Q: The target is a bacterial DNA-binding transcriptional regulator of the XRE family: MAVSYNKLWKLLIDRNMNKTQLCEKAKISTNAMARLGRNEDVRVEVLTKICVELGCTMDEIMEIIPNQ

The starting antibody Fv, numbered sequentially along each chain, is: VH: EVQLQQSGPELVKPGASVKMSCKASGYSLYKSVLHWVKQKPGQGLEWIGYILIFIDQAKYNEKFKGKATLTSDKSSSTAYMELSSLTSEDSAVYYCARGSEMEYWGQGTLVTVSA VL: DIVMTQSPATLSVTPGDRVSLSCRASQSIGNSVHWYRQKSHESPRLLIKYATKLESGIPSRFSGSGSGSDFTLSINSVEPEDVGVYYCQNHYDTPWTFGSGTKLEIK

The two are predicted to dock like this:
Amino acid sequence: MAVSYNKLWKLLIDRNMNKTQLCEKAKISTNAMARLGRNEDVRVEVLTKICVELGCTMDEIMEIIPNQ
Amino acid sequence: EVQLQQSGPELVKPGASVKMSCKASGYSLYKSVLHWVKQKPGQGLEWIGYILIFIDQAKYNEKFKGKATLTSDKSSSTAYMELSSLTSEDSAVYYCARGSEMEYWGQGTLVTVSA
Amino acid sequence: DIVMTQSPATLSVTPGDRVSLSCRASQSIGNSVHWYRQKSHESPRLLIKYATKLESGIPSRFSGSGSGSDFTLSINSVEPEDVGVYYCQNHYDTPWTFGSGTKLEIK
């Protein structure tokens, strides 16, 4: 099982927001952002902070992809 | 299609509180973003805030902090808004709207504050 | 707060006319604007999201354009059912402010 945050990056484009702005607004660390960028696991708290800031659901920022 | 059902009209006295509800027909609101919007008679739309029901967290327009309280009941998949210390300025139709872009709207709840 | 300024306040047209409704944001918001129509005695309905993306089920005569701070909703051939008030909404930063609306009427 792998995680993808492609939906998040597309949403940021639609919201005219870059990763730095998201870190500041959602109060998430640059280390957590770097992990998101590498499609690595993060604590659920990181994802919920993003959802609260953007007014969106988990389904709108991530998906689980079967490994090959 | 998703249909949001809001509670019926309220006639209340100044200084009182009112709590209204919003429930999706045939869908669970648990994984939803739910917005609340005010519309005074003959006027435009004013965003109150949203609640992310799955984590029971809300974000408010600063203008409505202290006036509106957004809550939910996960077991019944129902969202609530309570308005406190009512005045004539609170007389309006209040809508709930589902989705990040407010894709689906309820029919509205009319609140009339009258002495 | 981001202010959304709509013009004209009222637009009276004949069926078949092409119309354009203007919305200006008080700062650059990219394409983070949505458009809604509210018919008399009804709830608002989403028409266009992110400036240009037509919502499913909305007739193709509706279109959106613009970016930055100036946005336009267009109806290329107005039908009688298009009567209502049209609102633009900031979705760039909270609060998610709405414009004051443009009322579309048929002569």
């Amino acid at each position: 099982m792998a995680v993808s945050y492609n939906k998040l990056w597309k949403l940021l484009i639609d919201r005219n927001m870059n990763k730095t702005q998201l870190c500041e607004k959602a109060k998430i660390s640059t280390n957590a952002m770097a992990r998101l960028g590498r499609n690595e696991d993060v604590r659920v708290e990181v994802l919920t902070k993003i959802c609260v800031e953007l007014g969106c659901t988990m389904d709108e920022i991530m998906e689980i992809i079967p490994n090959q | 299609e998703v249909q949001l059902q809001q509670s019926g009209p309220e006639l209340v006295k100044p200084g009182a509180s009112v709590k209204m509800s919003c429930k999706a027909s045939g869908y669970s609101l648990y994984k939803s973003v739910l917005h609340w919007v005010k519309q005074k008679p003959g006027q435009g739309l004013e965003w109150i805030g949203y609640i992310l029901i799955f984590i029971d967290q809300a974000k408010y327009n600063e203008k409505f902090k202290g006036k509106a309280t957004l809550t939910s009941d996960k077991s019944s998949s129902t969202a609530y808004m309570e308005l406190s210390s009512l005045t004539s300025e609170d007389s309006a139709v209040y809508y709930c709207a589902r989705g990040s872009e407010m894709e689906y709207w309820g029919q509205g709840t009319l609140v009339t504050v009258s002495a | 707060d981001i202010v959304m300024t709509q013009s004209p306040a009222t637009l009276s047209v004949t069926p078949g006319d092409r119309v354009s409704l203007s919305c200006r944001a008080s700062q650059s918001i990219g394409n983070s604007v949505h458009w809604y129509r509210q018919k008399s005695h009804e709830s608002p309905r989403l028409l266009i999201k992110y400036a240009t993306k037509l919502e499913s089920g909305i007739p193709s005569r509706f279109s959106g354009s613009g970016s930055g701070s100036d946005f336009t909703l267009s109806i290329n051939s107005v039908e009688p059912e298009d009567v209502g008030v049209y609102y633009c909404q900031n979705h760039y930063d909270t609060p998610w402010t709405f414009g004051s609306g443009t009322k579309l009427e048929i002569k």

A: None of these binders has been made or tested; all structures and binding effects are predictions.

Q: Would VL N31K be a step backward?

A: No, it is a predicted step forward and joins the parent sequence. In CDR-L1, Asn31 grazes target Ile13 and Asp14, while lysine brushes only Asp14. A positive charge near that acid may help, though no salt bridge appears.

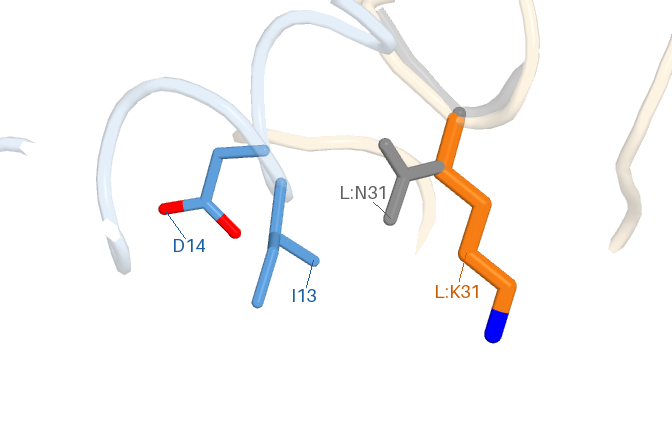
VL N31K, with the old side chain gray, the new one orange, and target Ile13 and Asp14 blue. The close-ups each come from a single predicted structure, whose polar contacts are dashed; the text follows the consensus of the predictions, so the two can differ.

Q: True or false: compared with the parent sequence, VL G30D changes binding very little.

A: False; predicted binding deteriorates sharply. VL Gly30 lies at the edge of target Asn16, and the mutant cannot be placed reliably. Perhaps CDR-L1 needs glycine's small size or backbone freedom.

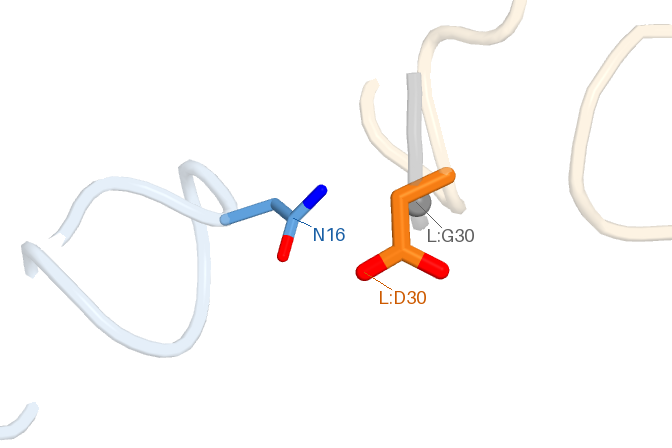
VL G30D with target Asn16.

Q: Could VL S32A/K53R boost affinity?

A: Yes, a boost is predicted, and both mutations are kept. VL Ala32 rests against target Arg15 as serine does, and Arg53 in CDR-L2 inherits lysine's salt bridge to target Asp14. These unchanged contacts don't explain the gain or show which mutation supplies it.

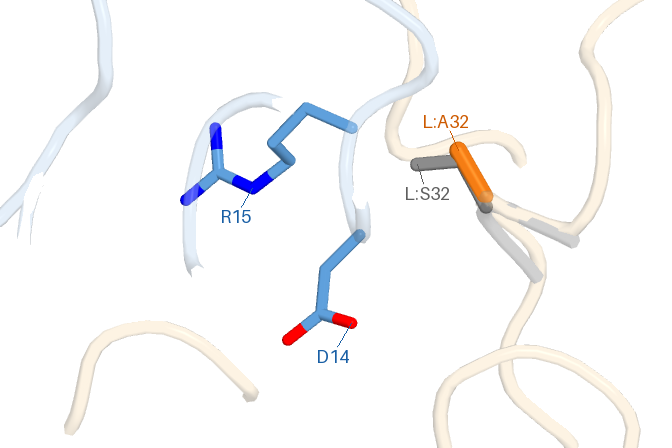
VL S32A with target Asp14 and Arg15.

Q: Is binding preserved, improved, or reduced following VL K31R?

A: Preserved, in the prediction, so VL Lys31 stays. Arginine skims target Ile13 as well as Asp14, and either positive side chain seems to serve at this peripheral spot.

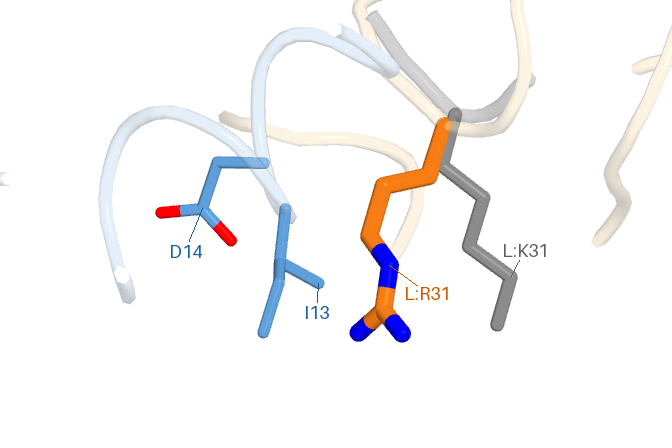
VL K31R with target Ile13 and Asp14.

Q: Evaluate VL G30S: better binder, worse binder, or equivalent?

A: A much worse binder, as modelled. Serine sits more firmly against target Asn16 than glycine does, but VL Ala32 loses its packing with target Arg15. Even a small side chain here may shift the loop.

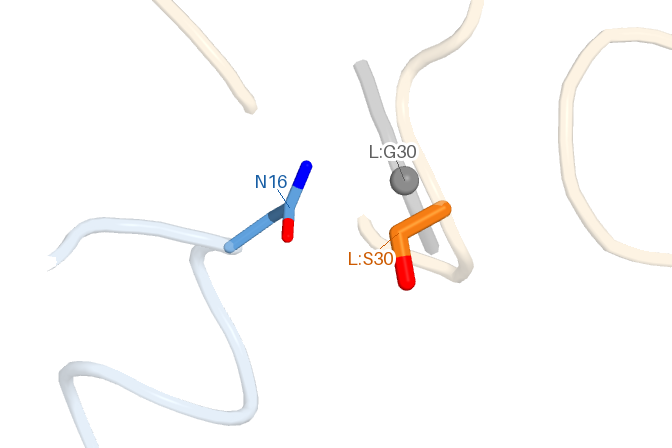
VL G30S with target Asn16.

Q: Would the VL A32R mutant bind better or worse than the parent sequence?

A: Far worse, by prediction. Where alanine lies against target Arg15, arginine forms a salt bridge with target Asp14 but brings its positive charge close to Arg15. VH Val33 and Ser100 also lose contacts with target Gly55, and VH Phe54 with target Cys51, suggesting that bulk and repulsion disturb the wider interface.

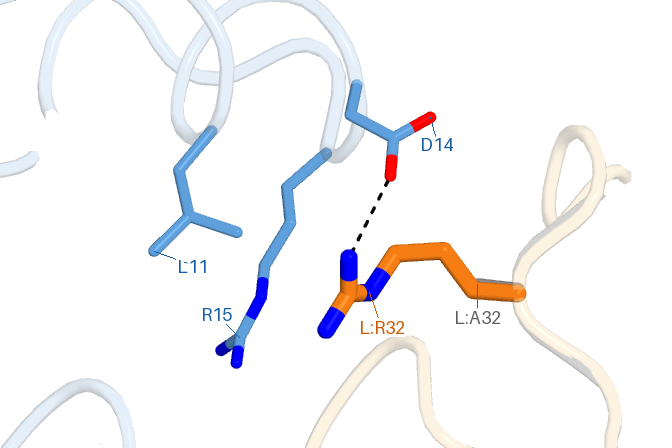
VL A32R with target Leu11, Asp14 and Arg15, the old binder laid onto the new pose.

Q: Would VL Y50K/D93W be a step backward?

A: Yes, predicted binding worsens greatly. VL Tyr50 lies against target Asp14 and Arg15 and hydrogen-bonds to Arg15; lysine gains a salt bridge to Asp14 but leaves Arg15. In CDR-L3, Trp93 trades aspartate's salt bridge to target Lys25, and its proximity to the like-charged Glu53, for packing against target Met17, Gln21, Lys25 and Glu53. Either lost polar bond could matter.

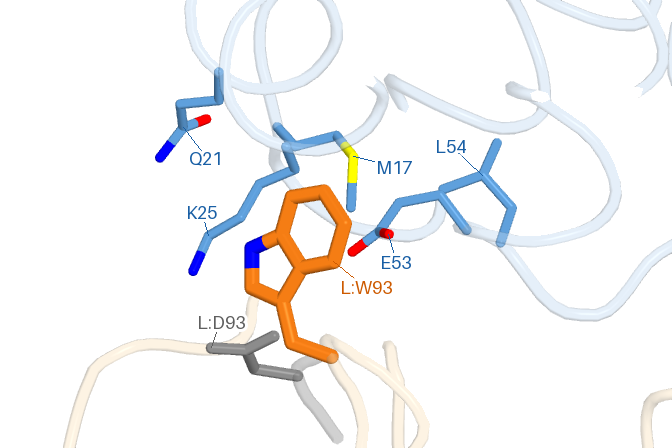
VL D93W with target Met17, Gln21, Lys25 and Glu53.

Q: True or false: VH Q57V/VL Y50H makes little difference to binding.

A: False; computed binding declines. Valine in CDR-H2 meets target Val52 as glutamine does. VL His50 keeps target Asp14 but gives up tyrosine's packing and hydrogen bond with Arg15. That loss is a plausible cause, though the mutations aren't separated.

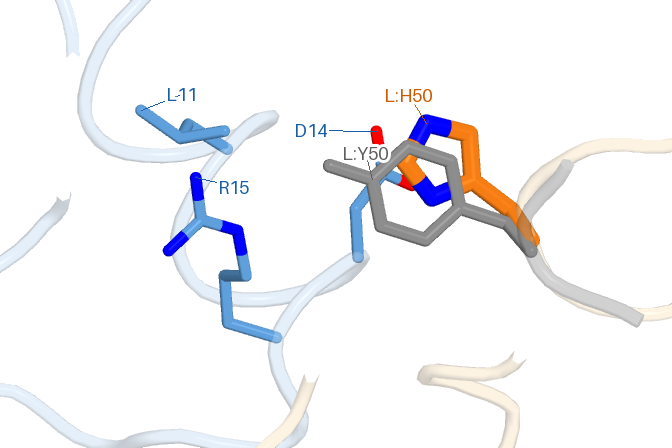
VL Y50H with target Leu11, Asp14 and Arg15.

Q: Could VH V33L/Y50S strengthen binding?

A: No, it is expected to weaken binding severely. Leucine in CDR-H1 covers target Gly55 and Cys56 as valine does. VH Tyr50, however, hydrogen-bonds to the backbone of target Val52 and Gly55, whereas serine makes no lasting contact, probably because it is too short.

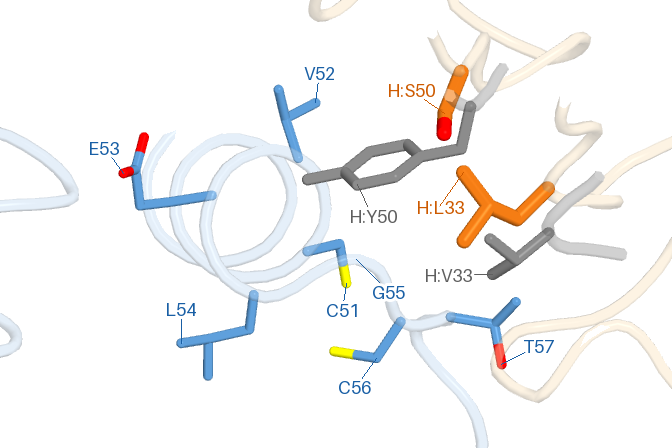
VH V33L/Y50S with the target stretch from Cys51 to Thr57.

Q: Is binding preserved, improved, or reduced following VH S100Y/VL Y50E?

A: Greatly reduced, in the model. Ser100 in CDR-H3 hydrogen-bonds to target Glu60 and the Gly55 backbone. Tyrosine instead presses against target Leu11, Arg15, Cys56 and Glu60 and bonds to Arg15, while VL His91 exchanges its side-chain hold on Arg15 for a backbone bond. VL Glu50 loses tyrosine's Arg15 contacts and puts an acid beside target Asp14. Crowding and repulsion may both contribute.

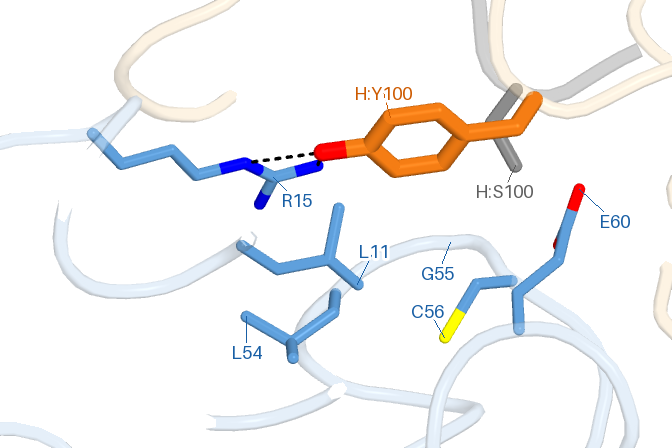
VH S100Y with target Leu11, Arg15, Gly55, Cys56 and Glu60.

Q: How does VH L52W/VL H91Y rate: better, worse, or equivalent?

A: Much worse in predicted binding, with no dependable bound structure. In the parent sequence, VH Leu52 sits against target Cys51 and Val52, and VL His91 packs and hydrogen-bonds with target Arg15. Larger rings may not fit at one or both sites.

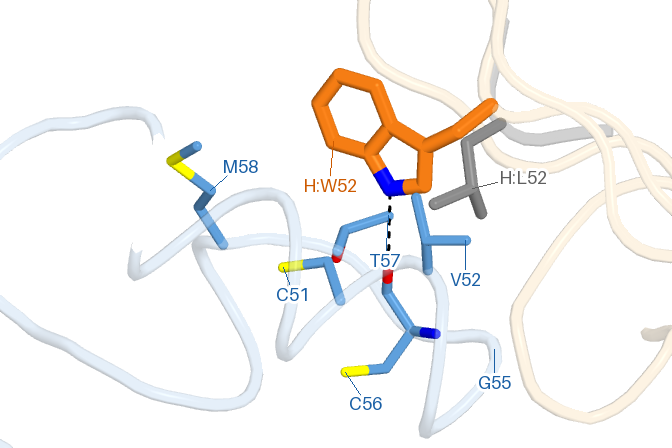
VH L52W with target Cys51, Val52 and nearby residues.

Q: Would VH V33W/L52V bind better or worse than the parent sequence?

A: It is predicted to bind far worse, and its placement is uncertain. Tryptophan may be too bulky where VH Val33 meets target Gly55 and Cys56, and shortening VH Leu52 may loosen its contact with target Cys51 and Val52.

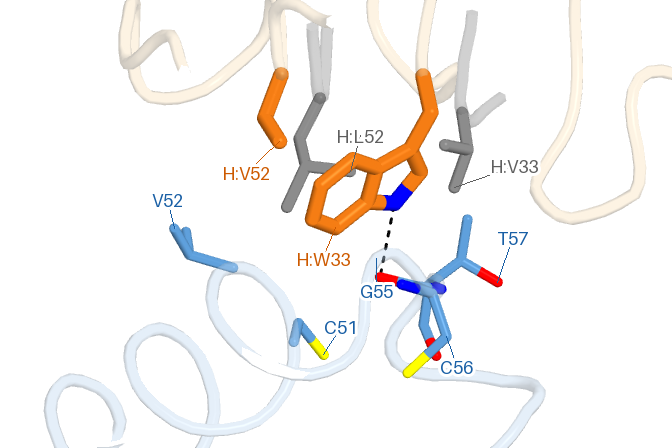
VH V33W/L52V with target Cys51, Val52, Gly55 and Cys56.

Q: Would VL Y92S/W96Y set this binder back?

A: No, predicted binding improves, and both CDR-L3 mutations enter the parent sequence. VL Tyr92 leans on target Asn16, whereas serine hydrogen-bonds to the Arg15 backbone. VL Tyr96 grazes target Arg15 and Leu54 like tryptophan, and also Glu53. Meanwhile, VH Tyr50 gains packing with target Val52 and a bond to the Glu53 backbone. Smaller side chains may allow closer seating, but neither mutation can be credited alone.

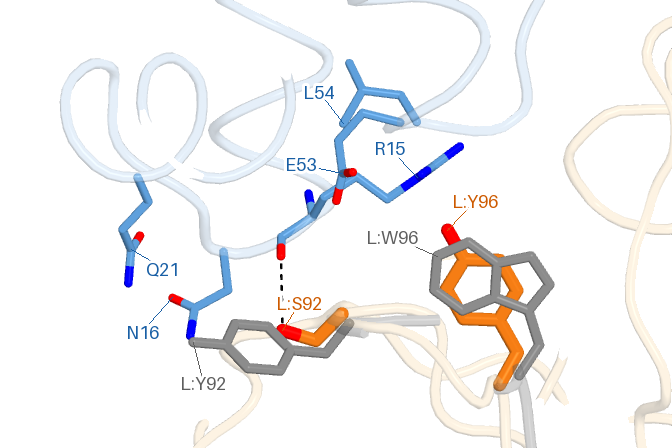
VL Y92S/W96Y with target Arg15, Asn16, Glu53 and Leu54.

Q: True or false: VH L52Y/I55L leaves binding nearly unchanged.

A: False; modelled binding deteriorates. VH Tyr52 keeps leucine's contacts with target Cys51 and Val52, but VH Leu55 only skims target Thr48, where isoleucine packs. VH Phe54 loses target Met58, and VL His91 loses target Arg15. New backbone bonds from CDR-L1 to target Asp14 apparently don't compensate.

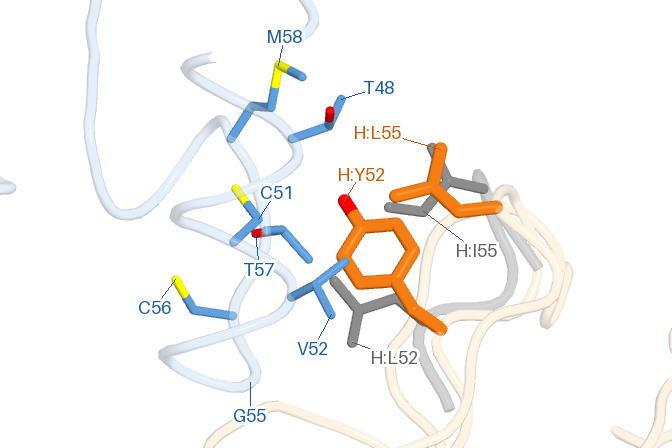
VH L52Y/I55L with target Thr48, Cys51, Val52 and Met58.

Q: Could VL Y50E alone raise affinity?

A: No, it is predicted to lower it. Glutamate still lies against target Asp14, now acid against acid, and target Arg15 loses its hydrogen bonds from both VL Tyr50 and VL His91. This isolates a cost of replacing the tyrosine, and the lost Arg15 contact echoes the lysine and histidine mutants.

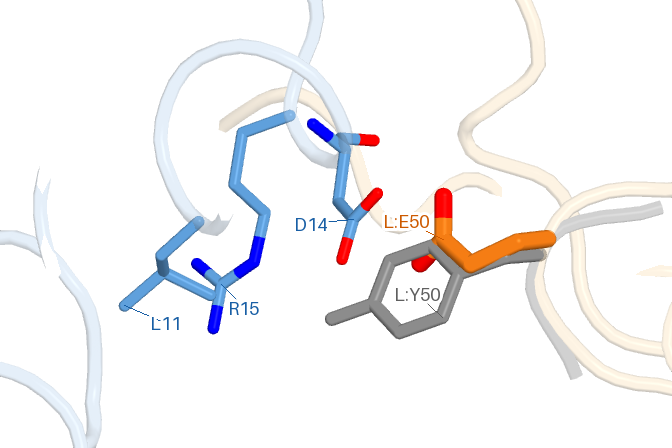
VL Y50E with target Leu11, Asp14 and Arg15.

Q: Does VL G30L/S92T preserve, improve, or reduce binding?

A: It reduces predicted binding. VL Leu30 presses against target Asn16, which glycine only brushes. VL Thr92 loses serine's bond to the target Arg15 backbone and merely grazes Arg15, Asn16 and Met17. Losing either that bond or the glycine could be responsible.

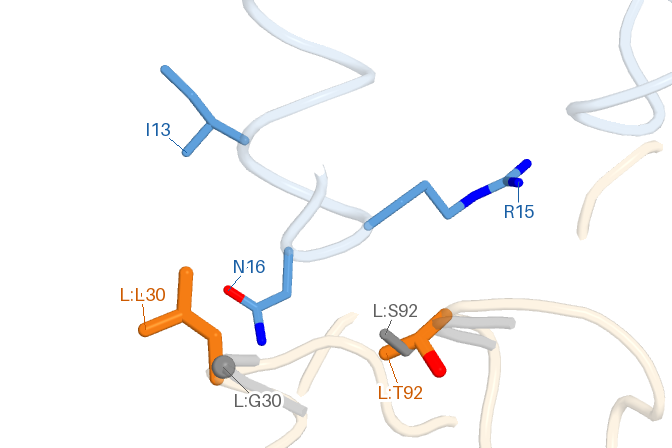
VL G30L/S92T with target Ile13, Arg15 and Asn16.

Q: Evaluate VH L52V/S100D: better binder, worse binder, or equivalent?

A: A far worse binder, by prediction, with no trustworthy pose to explain why. Aspartate may repel target Glu60, to which VH Ser100 hydrogen-bonds, and valine may reach target Cys51 and Val52 less well than leucine.

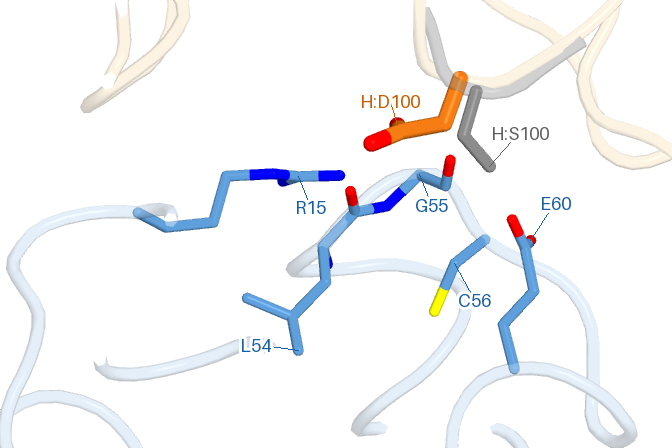
VH S100D with target Gly55, Cys56 and Glu60, the mutant laid onto the earlier design's pose.

Q: Which design comes out best overall?

A: The one carrying VL N31K/S32A/K53R/Y92S/W96Y, with VH unchanged. It is predicted to bind far better than the starting Fv, through a confidently modelled interface.

Its sequence is: VH: EVQLQQSGPELVKPGASVKMSCKASGYSLYKSVLHWVKQKPGQGLEWIGYILIFIDQAKYNEKFKGKATLTSDKSSSTAYMELSSLTSEDSAVYYCARGSEMEYWGQGTLVTVSA VL: DIVMTQSPATLSVTPGDRVSLSCRASQSIGKAVHWYRQKSHESPRLLIKYATRLESGIPSRFSGSGSGSDFTLSINSVEPEDVGVYYCQNHSDTPYTFGSGTKLEIK

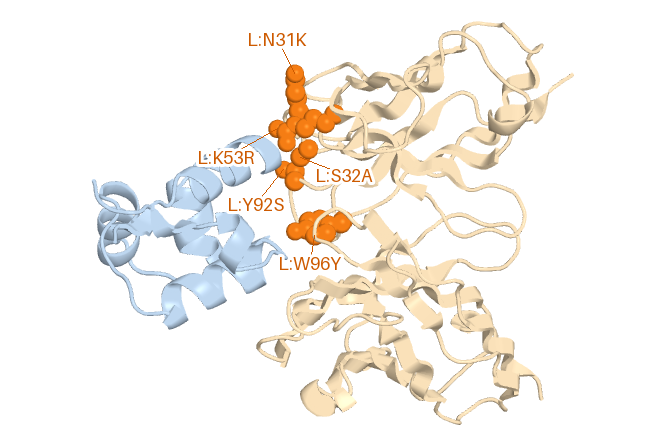
The final complex, with the target pale blue, the binder pale orange, and side chains that differ from the start as orange spheres.

Q: What does this target want from a binder?

A: The predictions favor a hold on two patches. Around target Asp14 and Arg15, they favor VL Tyr50 and His91 hydrogen-bonding to the arginine, a small VL Ala32 against it, and VL Ser92 bonding to its backbone, accompanied by VL Tyr96. Positive side chains at VL 31 and 53 suit target Asp14.

Along the target stretch from Thr48 to Glu60, they favor hydrophobic packing by VH Val33, Leu52, Phe54 and Ile55, with the hydroxyls of VH Tyr50 and Ser100 reaching exposed backbone. VH Lys59 and VL Asp93 add salt bridges to target Glu53 and Lys25, respectively.

They disfavor replacing VL Gly30, putting arginine at VL 32, or placing an acid at VL 50. Paired mutations also argue, less directly, against resizing VH Leu52 or replacing VH Tyr50 or Ser100. An added contact is seldom predicted to pay when it costs the existing hold on target Arg15 or Gly55.